# A nanobody against a Halobacillus DUF664 protein

The target was a DUF664 domain-containing protein from Halobacillus, and the sequence used may represent just one domain of it.

Target sequence: MALIFYEVESEKAFTSKIGELVWMMNHVRSVTVEEVRYLTVEALDQREDGGNSIGALLLHTAAIEYVHQVISFEHRDLNEKEAEQWGAALTLGEDAAEAIHSRPASFYIKQLEDVRSGTLERLKEKGDEWLFEQRTWPNGLVHNPYYLWFHVMEDEINHRGQIRALVRKSKSMN

The site combined a largely hydrophobic helical face, a polar loop and a patch around a tryptophan. The binder was a nanobody of 113 residues, numbered here sequentially rather than by an antibody scheme.

Starting nanobody: QVQLQESGGGLVQAGGSLRLSCAASGNNVFPLHMGWYRQAPGKEREFVAAIWFDGDTNYADSVKGRFTISRDNAKNTVYLQMNSLKPEDTAVYYCASLITEYWGQGTQVTVSS

A model of the two together, with the target as the first chain:
Amino acid sequence: MALIFYEVESEKAFTSKIGELVWMMNHVRSVTVEEVRYLTVEALDQREDGGNSIGALLLHTAAIEYVHQVISFEHRDLNEKEAEQWGAALTLGEDAAEAIHSRPASFYIKQLEDVRSGTLERLKEKGDEWLFEQRTWPNGLVHNPYYLWFHVMEDEINHRGQIRALVRKSKSMN
Amino acid sequence: QVQLQESGGGLVQAGGSLRLSCAASGNNVFPLHMGWYRQAPGKEREFVAAIWFDGDTNYADSVKGRFTISRDNAKNTVYLQMNSLKPEDTAVYYCASLITEYWGQGTQVTVSS
């Protein structure tokens, strides 16, 4: 347990529910960063049985958050430059293994921080009512921005579990 | 701009199988949410299947268990595997990008009894 507060509160500069969402997103992120901050390049690149490396999962986490900026704030697909930049990280698997390697922890943490900064700038412009805007995909399924941003946290927590498993295996082999 | 090109349609006997493909082009485009729709003569276009960039899928009740949507993100291509085909599946099948709405020209599937 790092230096973490266990009282959810609304982050300043945001409306009430958005600020609580931001608090939870930042908490999840601080735990993720603590897990990886001191990993070597070799540890970040390590894969098991065709699985994804820790580095690929970290960049995937950044890419997922970026995609949800585009969906929730702009209602569009990725453009050409965005697809070039994020495509391998979104796809994972062998494409990610070929494109995402040989980077220090600071590289992945910077990517996560840069995307989060964009998220926070856009959320500052919204009120709590935006979280509940009803939207319908063409197949009739109903959702809202609150679900989308909850899902971003859900995905990060899931992949952090995968990262922790890889770290434990690395330690048990030494 | 995204362009969608369907292929793989044709004539097949009831109980048979077809695999439709939908290639997305437009230089380094990554469609986040893709789907298949169909339109039989004299009917409105109806949803068949959809897939997210991460592989999450949704199906119309009429095709669950028989049709499978999949995607190859490296090729920007979405597939519809259609098994156990019925005459009621006869339609023009359209590929669509669902966030920024684009439609293909359609491909005919005809299932003979």
């Amino acid at each position: 347990m790092a230096l973490i507060f266990y009282e959810v509160e609304s982050e300043k500069a945001f409306t009430s529910k958005i600020g609580e969402l931001v608090w939870m997103m930042n908490h999840v992120r601080s735990v993720t960063v603590e897990e990886v901050r001191y990993l070597t390049v070799e540890a970040l690149d390590q894969r098991e049985d065709g699985g994804n490396s820790i580095g690929a999962l970290l960049l995937h986490t950044a890419a997922i958050e970026y995609v949800h900026q585009v969906i929730s704030f702009e209602h569009r697909d990725l453009n050409e430059k965005e697809a070039e930049q994020w495509g391998a990280a979104l796809t994972l698997g062998e494409d990610a293994a070929e494109a995402i390697h040989s980077r220090p922890a600071s590289f992945y943490i910077k990517q996560l921080e840069d995307v989060r900064s964009g998220t926070l700038e856009r959320l500052k412009e919204k009120g709590d009512e935006w979280l509940f805007e009803q939207r319908t995909w063409p197949n009739g399924l109903v959702h809202n921005p609150y679900y989308l941003w909850f899902h971003v946290m859900e995905d990060e927590i899931n992949h952090r579990g995968q990262i922790r498993a890889l770290v434990r295996k690395s330690k048990s082999m030494n | 701009q995204v362009q969608l090109q369907e292929s793989g349609g044709g004539l097949v006997q009831a109980g048979g199988s077809l695999r439709l493909s939908c290639a997305a082009s437009g230089n380094n485009v990554f469609p986040l949410h893709m789907g298949w729709y169909r339109q039989a003569p004299g009917k409105e276009r109806e949803f068949v299947a959809a897939i997210w960039f991460d592989g999450d899928t949704n199906y119309a009740d009429s095709v669950k268990g028989r049709f499978t949507i999949s995607r190859d993100n490296a090729k920007n291509t979405v597939y519809l595997q259609m098994n156990s085909l019925k005459p009621e599946d006869t339609a023009v099948y359209y590929c669509a990008s669902l966030i920024t709405e684009y439609w293909g020209q359609g491909t005919q599937v005809t299932v003979s009894s």

On the target, the helical face included I64, V67, I71, L90 and T91, the loop ran from H75 to N79, and the patch comprised W137, P138 and N139. All the structures and binding outcomes described here came from computational prediction, not from measurement. Each candidate was built on the best design so far, the current lead, and compared with it.

## CDR1 and the target loop around D77

When P31->V and S97->H were applied to the starting nanobody, predicted binding weakened sharply. P31, in CDR1, had only grazed the target's D77, while S97, in CDR3, had hydrogen-bonded to it. A bulky histidine may not have fitted in place of serine, but the candidate had no reliable pose, and neither mutation could be singled out.

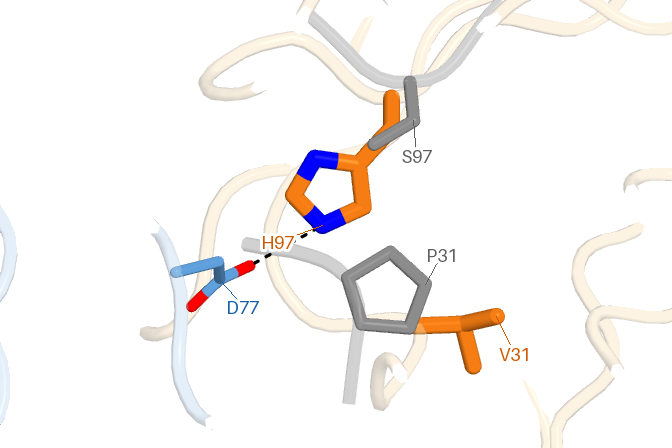
P31->V and S97->H beside the target's D77, with old side chains in gray, new ones in orange and target residues in blue. Throughout, dashed lines are the polar contacts of just the one model drawn; some don't hold up in repeat predictions, and the text doesn't count them.

Following L32->V, the nanobody was predicted to bind more weakly. This CDR1 leucine had nestled against the target's V67, I71, D77 and L78, with its backbone hydrogen-bonded to D77. The valine version could not be placed with confidence. Being a carbon shorter, valine probably could not fill the same space.

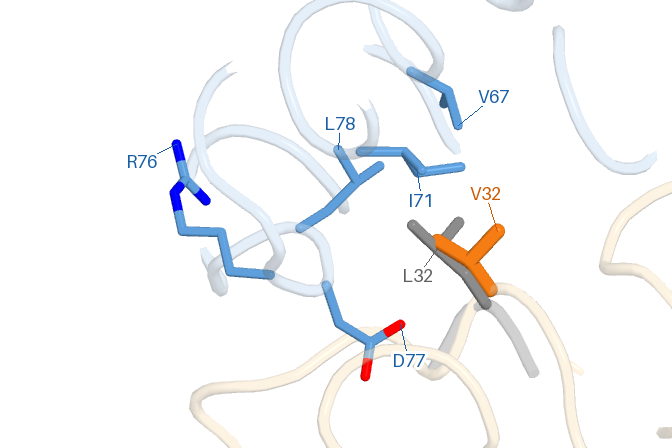
L32->V with target residues V67, I71, R76, D77 and L78.

The thing to know about L32->Y with S97->A is that the pair greatly weakened the modelled interaction. Tyrosine put a large, polar-tipped ring where leucine had met the target's V67 and I71, and alanine removed the hydroxyl that had bonded to D77. Either could have contributed, and no dependable pose emerged to separate them.

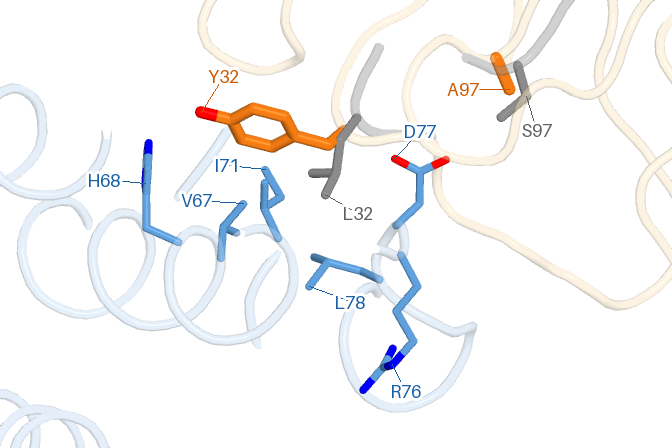
L32->Y and S97->A with target residues V67, H68, I71, R76, D77 and L78.

A note on V29->I with L32->F: predicted binding fell a long way. V29, also in CDR1, had just brushed the target's L78 and A83. Both replacements were hydrophobic and larger, so crowding was a plausible explanation, though without a credible complex it remained an inference. The starting nanobody was still the current lead.

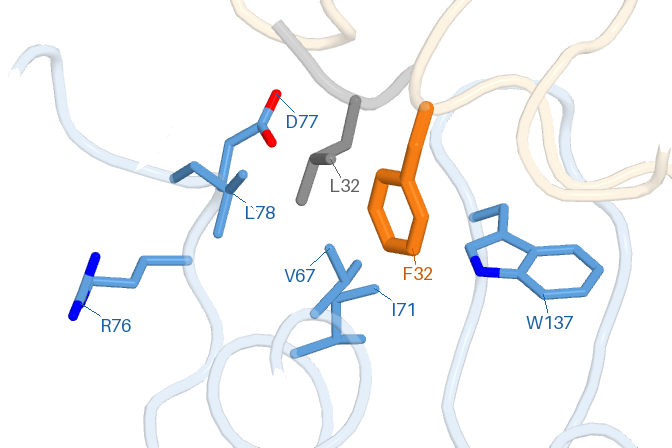
L32->F with target residues V67, I71, R76, D77, L78 and W137.

## CDR1 between the target's V67 and E80

For the variant with N28->G and N58->F, the interface was predicted to bind better. In CDR1, N28 had rested on the target's E80, whereas glycine only skimmed N79 and E80. In CDR2, N58 had lightly touched the target's N139 and L141, and phenylalanine kept just a faint contact with N139. The binder's I99 gained packing against the target's I71, but the contacts at the mutated positions did not explain the improvement. Both mutations entered the current lead.

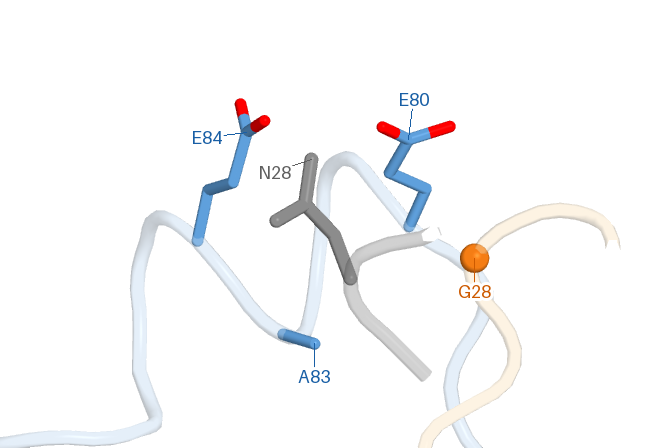
N28->G with target residues E80, A83 and E84.

Next came L32->I, and the computed verdict was a loss. Isoleucine kept the contacts with the target's V67, I71 and D77, including the backbone hydrogen bond, but lost L78. It has the same volume as leucine and branches closer to the backbone, which suggested that shape mattered here.

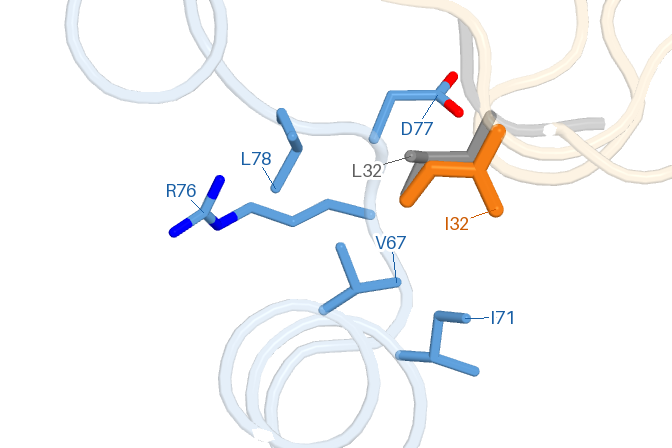
L32->I with target residues V67, I71, R76, D77 and L78.

When V29->G was applied, the modelled binding strengthened. Valine had been in slight contact with the target's L78, while glycine lay lightly along L78, N79, E80 and A83. Removing the branched side chain, and freeing the backbone, may have let CDR1 settle closer to the target loop. This candidate became the current lead.

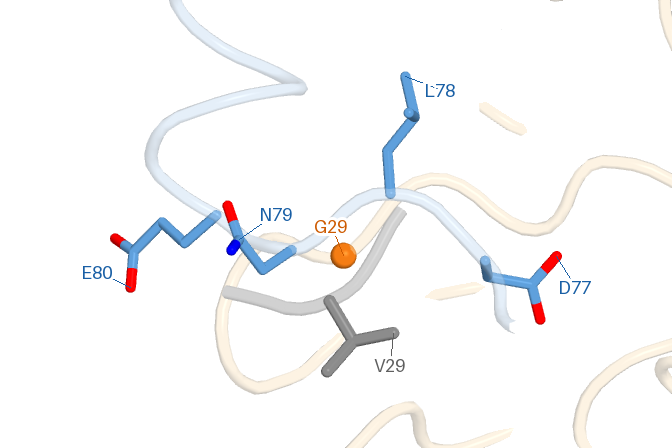
V29->G with target residues D77, L78, N79 and E80.

Following L32->I on this new background, the nanobody was again expected to bind more weakly. This time isoleucine added a contact with the target's L78 to those leucine made with V67, I71 and D77. Losing L78 therefore could not be the general explanation. A poorer fit for side chains that branch near the backbone would account for both isoleucine and valine.

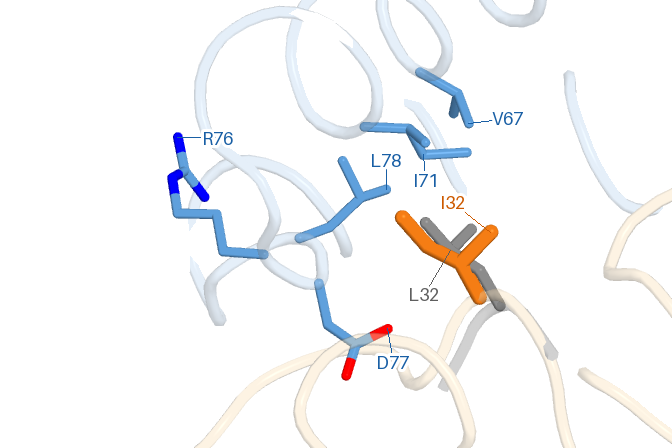
L32->I in the G29 background, with target residues V67, I71, R76, D77 and L78.

## CDR2 and the helical face

What mattered about F53->Y with L98->Y was that together they weakened the predicted interaction. F53, in CDR2, had lain across the target's I64, V67, H68 and L90, and tyrosine lost V67. In CDR3, Y98 kept leucine's contact with the target's P138 and added N139, while the binder's Y37 also came to rest on P138. However, the target's D77 lost its packing with L32 and its hydrogen bond with S97. Those losses may have outweighed the gains, though neither tyrosine was tested alone.

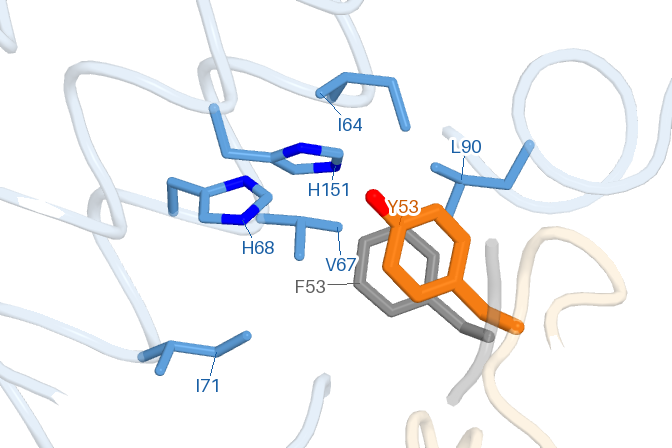
F53->Y with target residues I64, V67, H68, I71, L90 and H151.

As for F53->S with F58->I, predicted binding dropped steeply, and no trustworthy pose remained. Serine was small and polar where a ring had covered the helical face. Isoleucine replaced a second ring, which in the current lead rested on the target's L141. The loss of hydrophobic surface was a likely cause, but it could not be divided between the two.

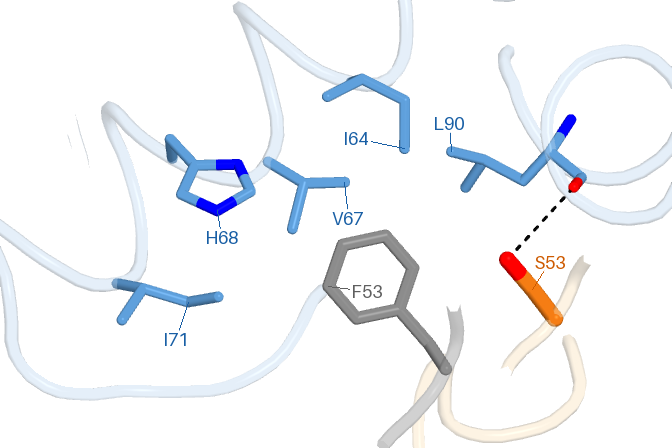
F53->S with target residues I64, V67, H68, I71 and L90.

For the F53->L variant, the modelled interface bound worse. Leucine held on to the target's L90 but no longer packed against I64, V67 or H68. This mutation stood alone, so the lesson was clearer: being hydrophobic was not enough, and the broad phenyl ring seemed necessary to span the patch.

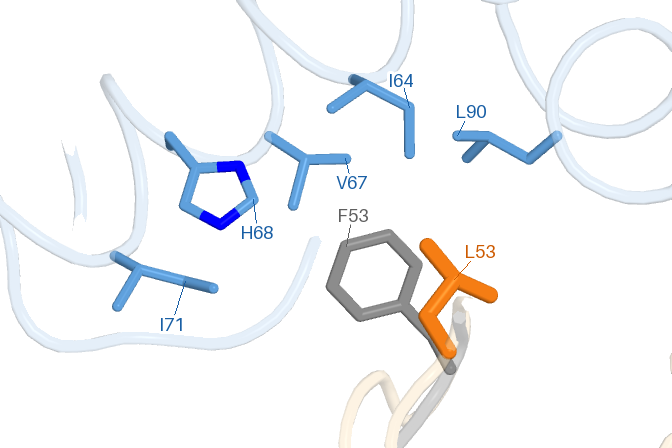
F53->L with target residues I64, V67, H68, I71 and L90.

Another candidate combined F30->Y, F53->G and L98->Y, and the verdict was a large predicted loss. F30, in CDR1, had packed against the target's L78 and shared a backbone hydrogen bond with it. Positions 30 and 98 each gained a polar-tipped side chain, while position 53 lost its side chain entirely. Uncovering the helical face may have been enough, but the candidate had no convincing pose, and the individual effects stayed unknown.

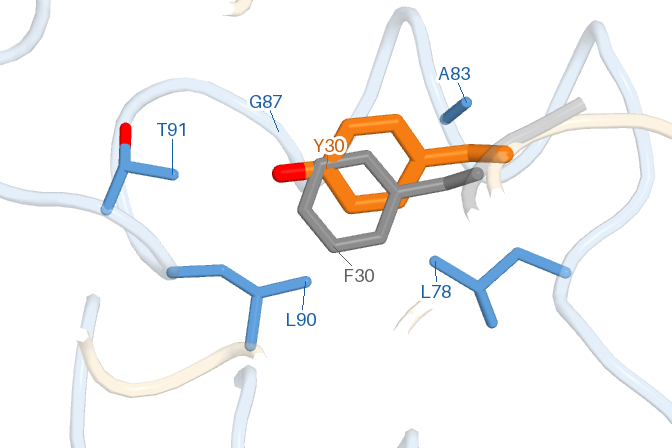
F30->Y with target residues L78, A83, G87, L90 and T91.

## CDR1 and CDR3 around the target's D77 and P138

When G28->N and H33->M were applied, expected binding stayed about the same. The restored asparagine only grazed the target's E80, and methionine took over the CDR1 histidine's packing on the target's W137. Elsewhere, the binder's F30, W52 and I99 gained contacts with G87, I71 and D77, respectively. Against that, F53 lost H68, I99 lost I71, and the binder's D54 lost a hydrogen bond to the target's H151. These shifts may have cancelled out, and the current lead was kept.

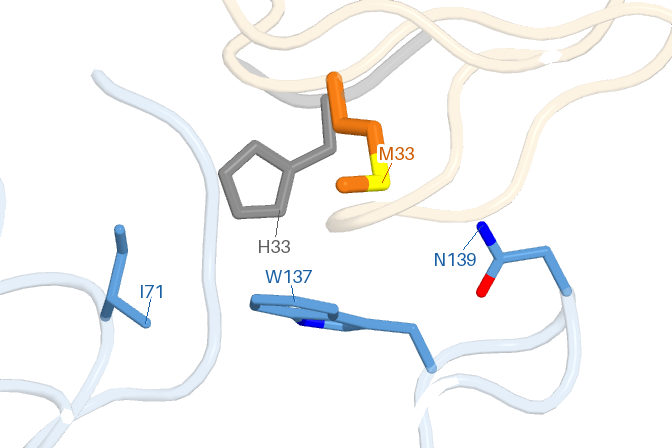
H33->M with target residues I71, W137 and N139.

Following G29->A and F58->Y, the nanobody was predicted to bind more weakly. Alanine made no lasting contact where glycine had skimmed the target from L78 to A83, while tyrosine still rested on L141. The binder's W52 and I99 gained the target's I71 and D77, respectively, and F53 lost H68. The result fitted a preference for glycine at position 29, although the new hydroxyl at 58 could also have contributed.

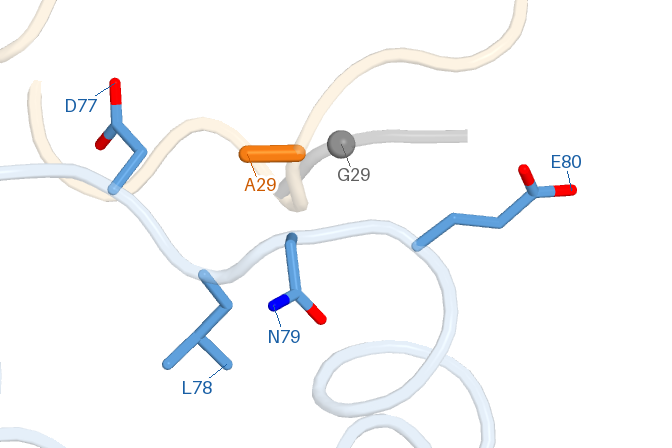
G29->A with target residues D77, L78, N79 and E80.

The thing to know about P31->L is that it strengthened the computed interaction. Leucine packed against the target's D77, which proline had hardly reached. The binder's F30 and L32 gained the target's G87 and L78, respectively, and framework residue N73 formed a hydrogen bond with the target's T91, although S97 lost its bond to D77. Leucine's longer reach may have helped seat CDR1; the shorter valine had been tried here only alongside S97->H. This candidate took over as the current lead.

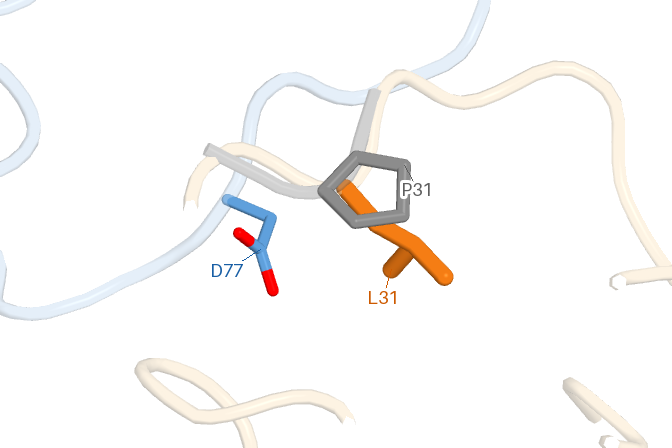
P31->L beside the target's D77.

A note on G28->A with L98->F: predicted binding went up. Alanine touched the target's L78 lightly, in place of glycine's faint contacts with E80 and A83, and the binder's N27 now rested on E80. Phenylalanine covered the target's P138 and N139, where leucine had met only P138. Aromatic rings often stack well on proline, but tyrosine had made the same contacts in a candidate predicted to be weaker, so the ring could not take sole credit. Both mutations were carried forward.

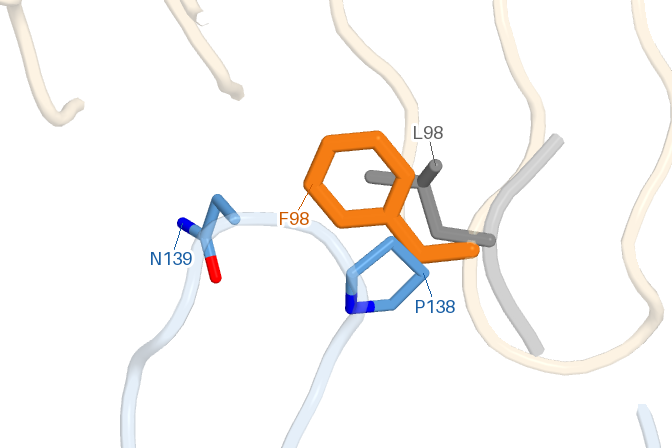
L98->F with target residues P138 and N139.

For the variant with H33->L, S97->T and T100->N, the interface was expected to bind better. L33 packed on the target's P138, whereas histidine had packed on W137. T97 made no steady contact, giving up serine's slight touch on D77. In CDR3, N100 kept threonine's backbone hydrogen bond to D77, bonded to that residue's backbone and also packed against it.

The binder's F47 and W52 gained the target's P138 and I71, respectively, and F58 traded L141 for W137, while F53 lost H68 and F98 lost N139. A closer fit around D77 and P138 may have explained the gain, but no mutation was isolated. All three were kept.

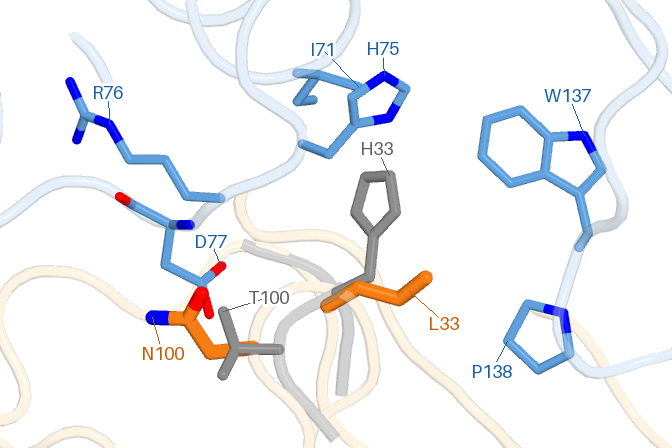
T100->N and H33->L with target residues I71, H75, R76, D77, W137 and P138.

## The whole interface

That candidate was the best overall, with a confidently modelled interface and far better predicted binding than the start. It carried N28->A, V29->G, P31->L, H33->L, N58->F, S97->T, L98->F and T100->N.

Final nanobody: QVQLQESGGGLVQAGGSLRLSCAASGNAGFLLLMGWYRQAPGKEREFVAAIWFDGDTFYADSVKGRFTISRDNAKNTVYLQMNSLKPEDTAVYYCATFINEYWGQGTQVTVSS

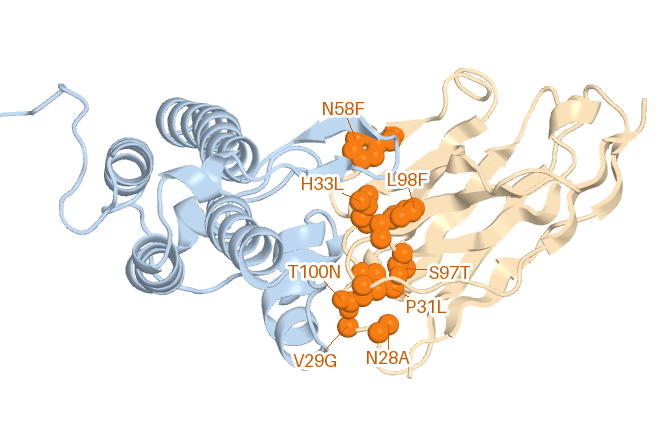
The final complex, with the target in pale blue, the binder in pale orange and side chains that differ from the start as orange spheres.

On the target's helical face, the predictions favored hydrophobic side chains of particular shapes. The binder's L32 sat against V67 and I71, F53 spanned I64, V67 and L90, and F30 covered L78, A83, G87 and L90. Single mutations supported leucine at 32 and phenylalanine at 53, while the case for F30 rested mainly on its contacts.

Along the target loop, they favored backbone hydrogen bonds and close packing. The binder's F30 bonded to L78, L32 and N100 bonded to D77, and L31 and I99 packed against D77, with glycine preferred nearby at 29. The early hydrogen bond from S97 proved dispensable. Around the target's W137 and P138, the favored design placed a hydrophobic cluster of L33, F47, W52, F58 and F98, though no member was tested alone.

The predictions argued against valine or isoleucine at binder position 32 and against shrinking F53. Less certainly, since these came in combinations, they also disfavored aromatics at 32, added bulk at 29, and tyrosine at 30, 53, 58 or 98.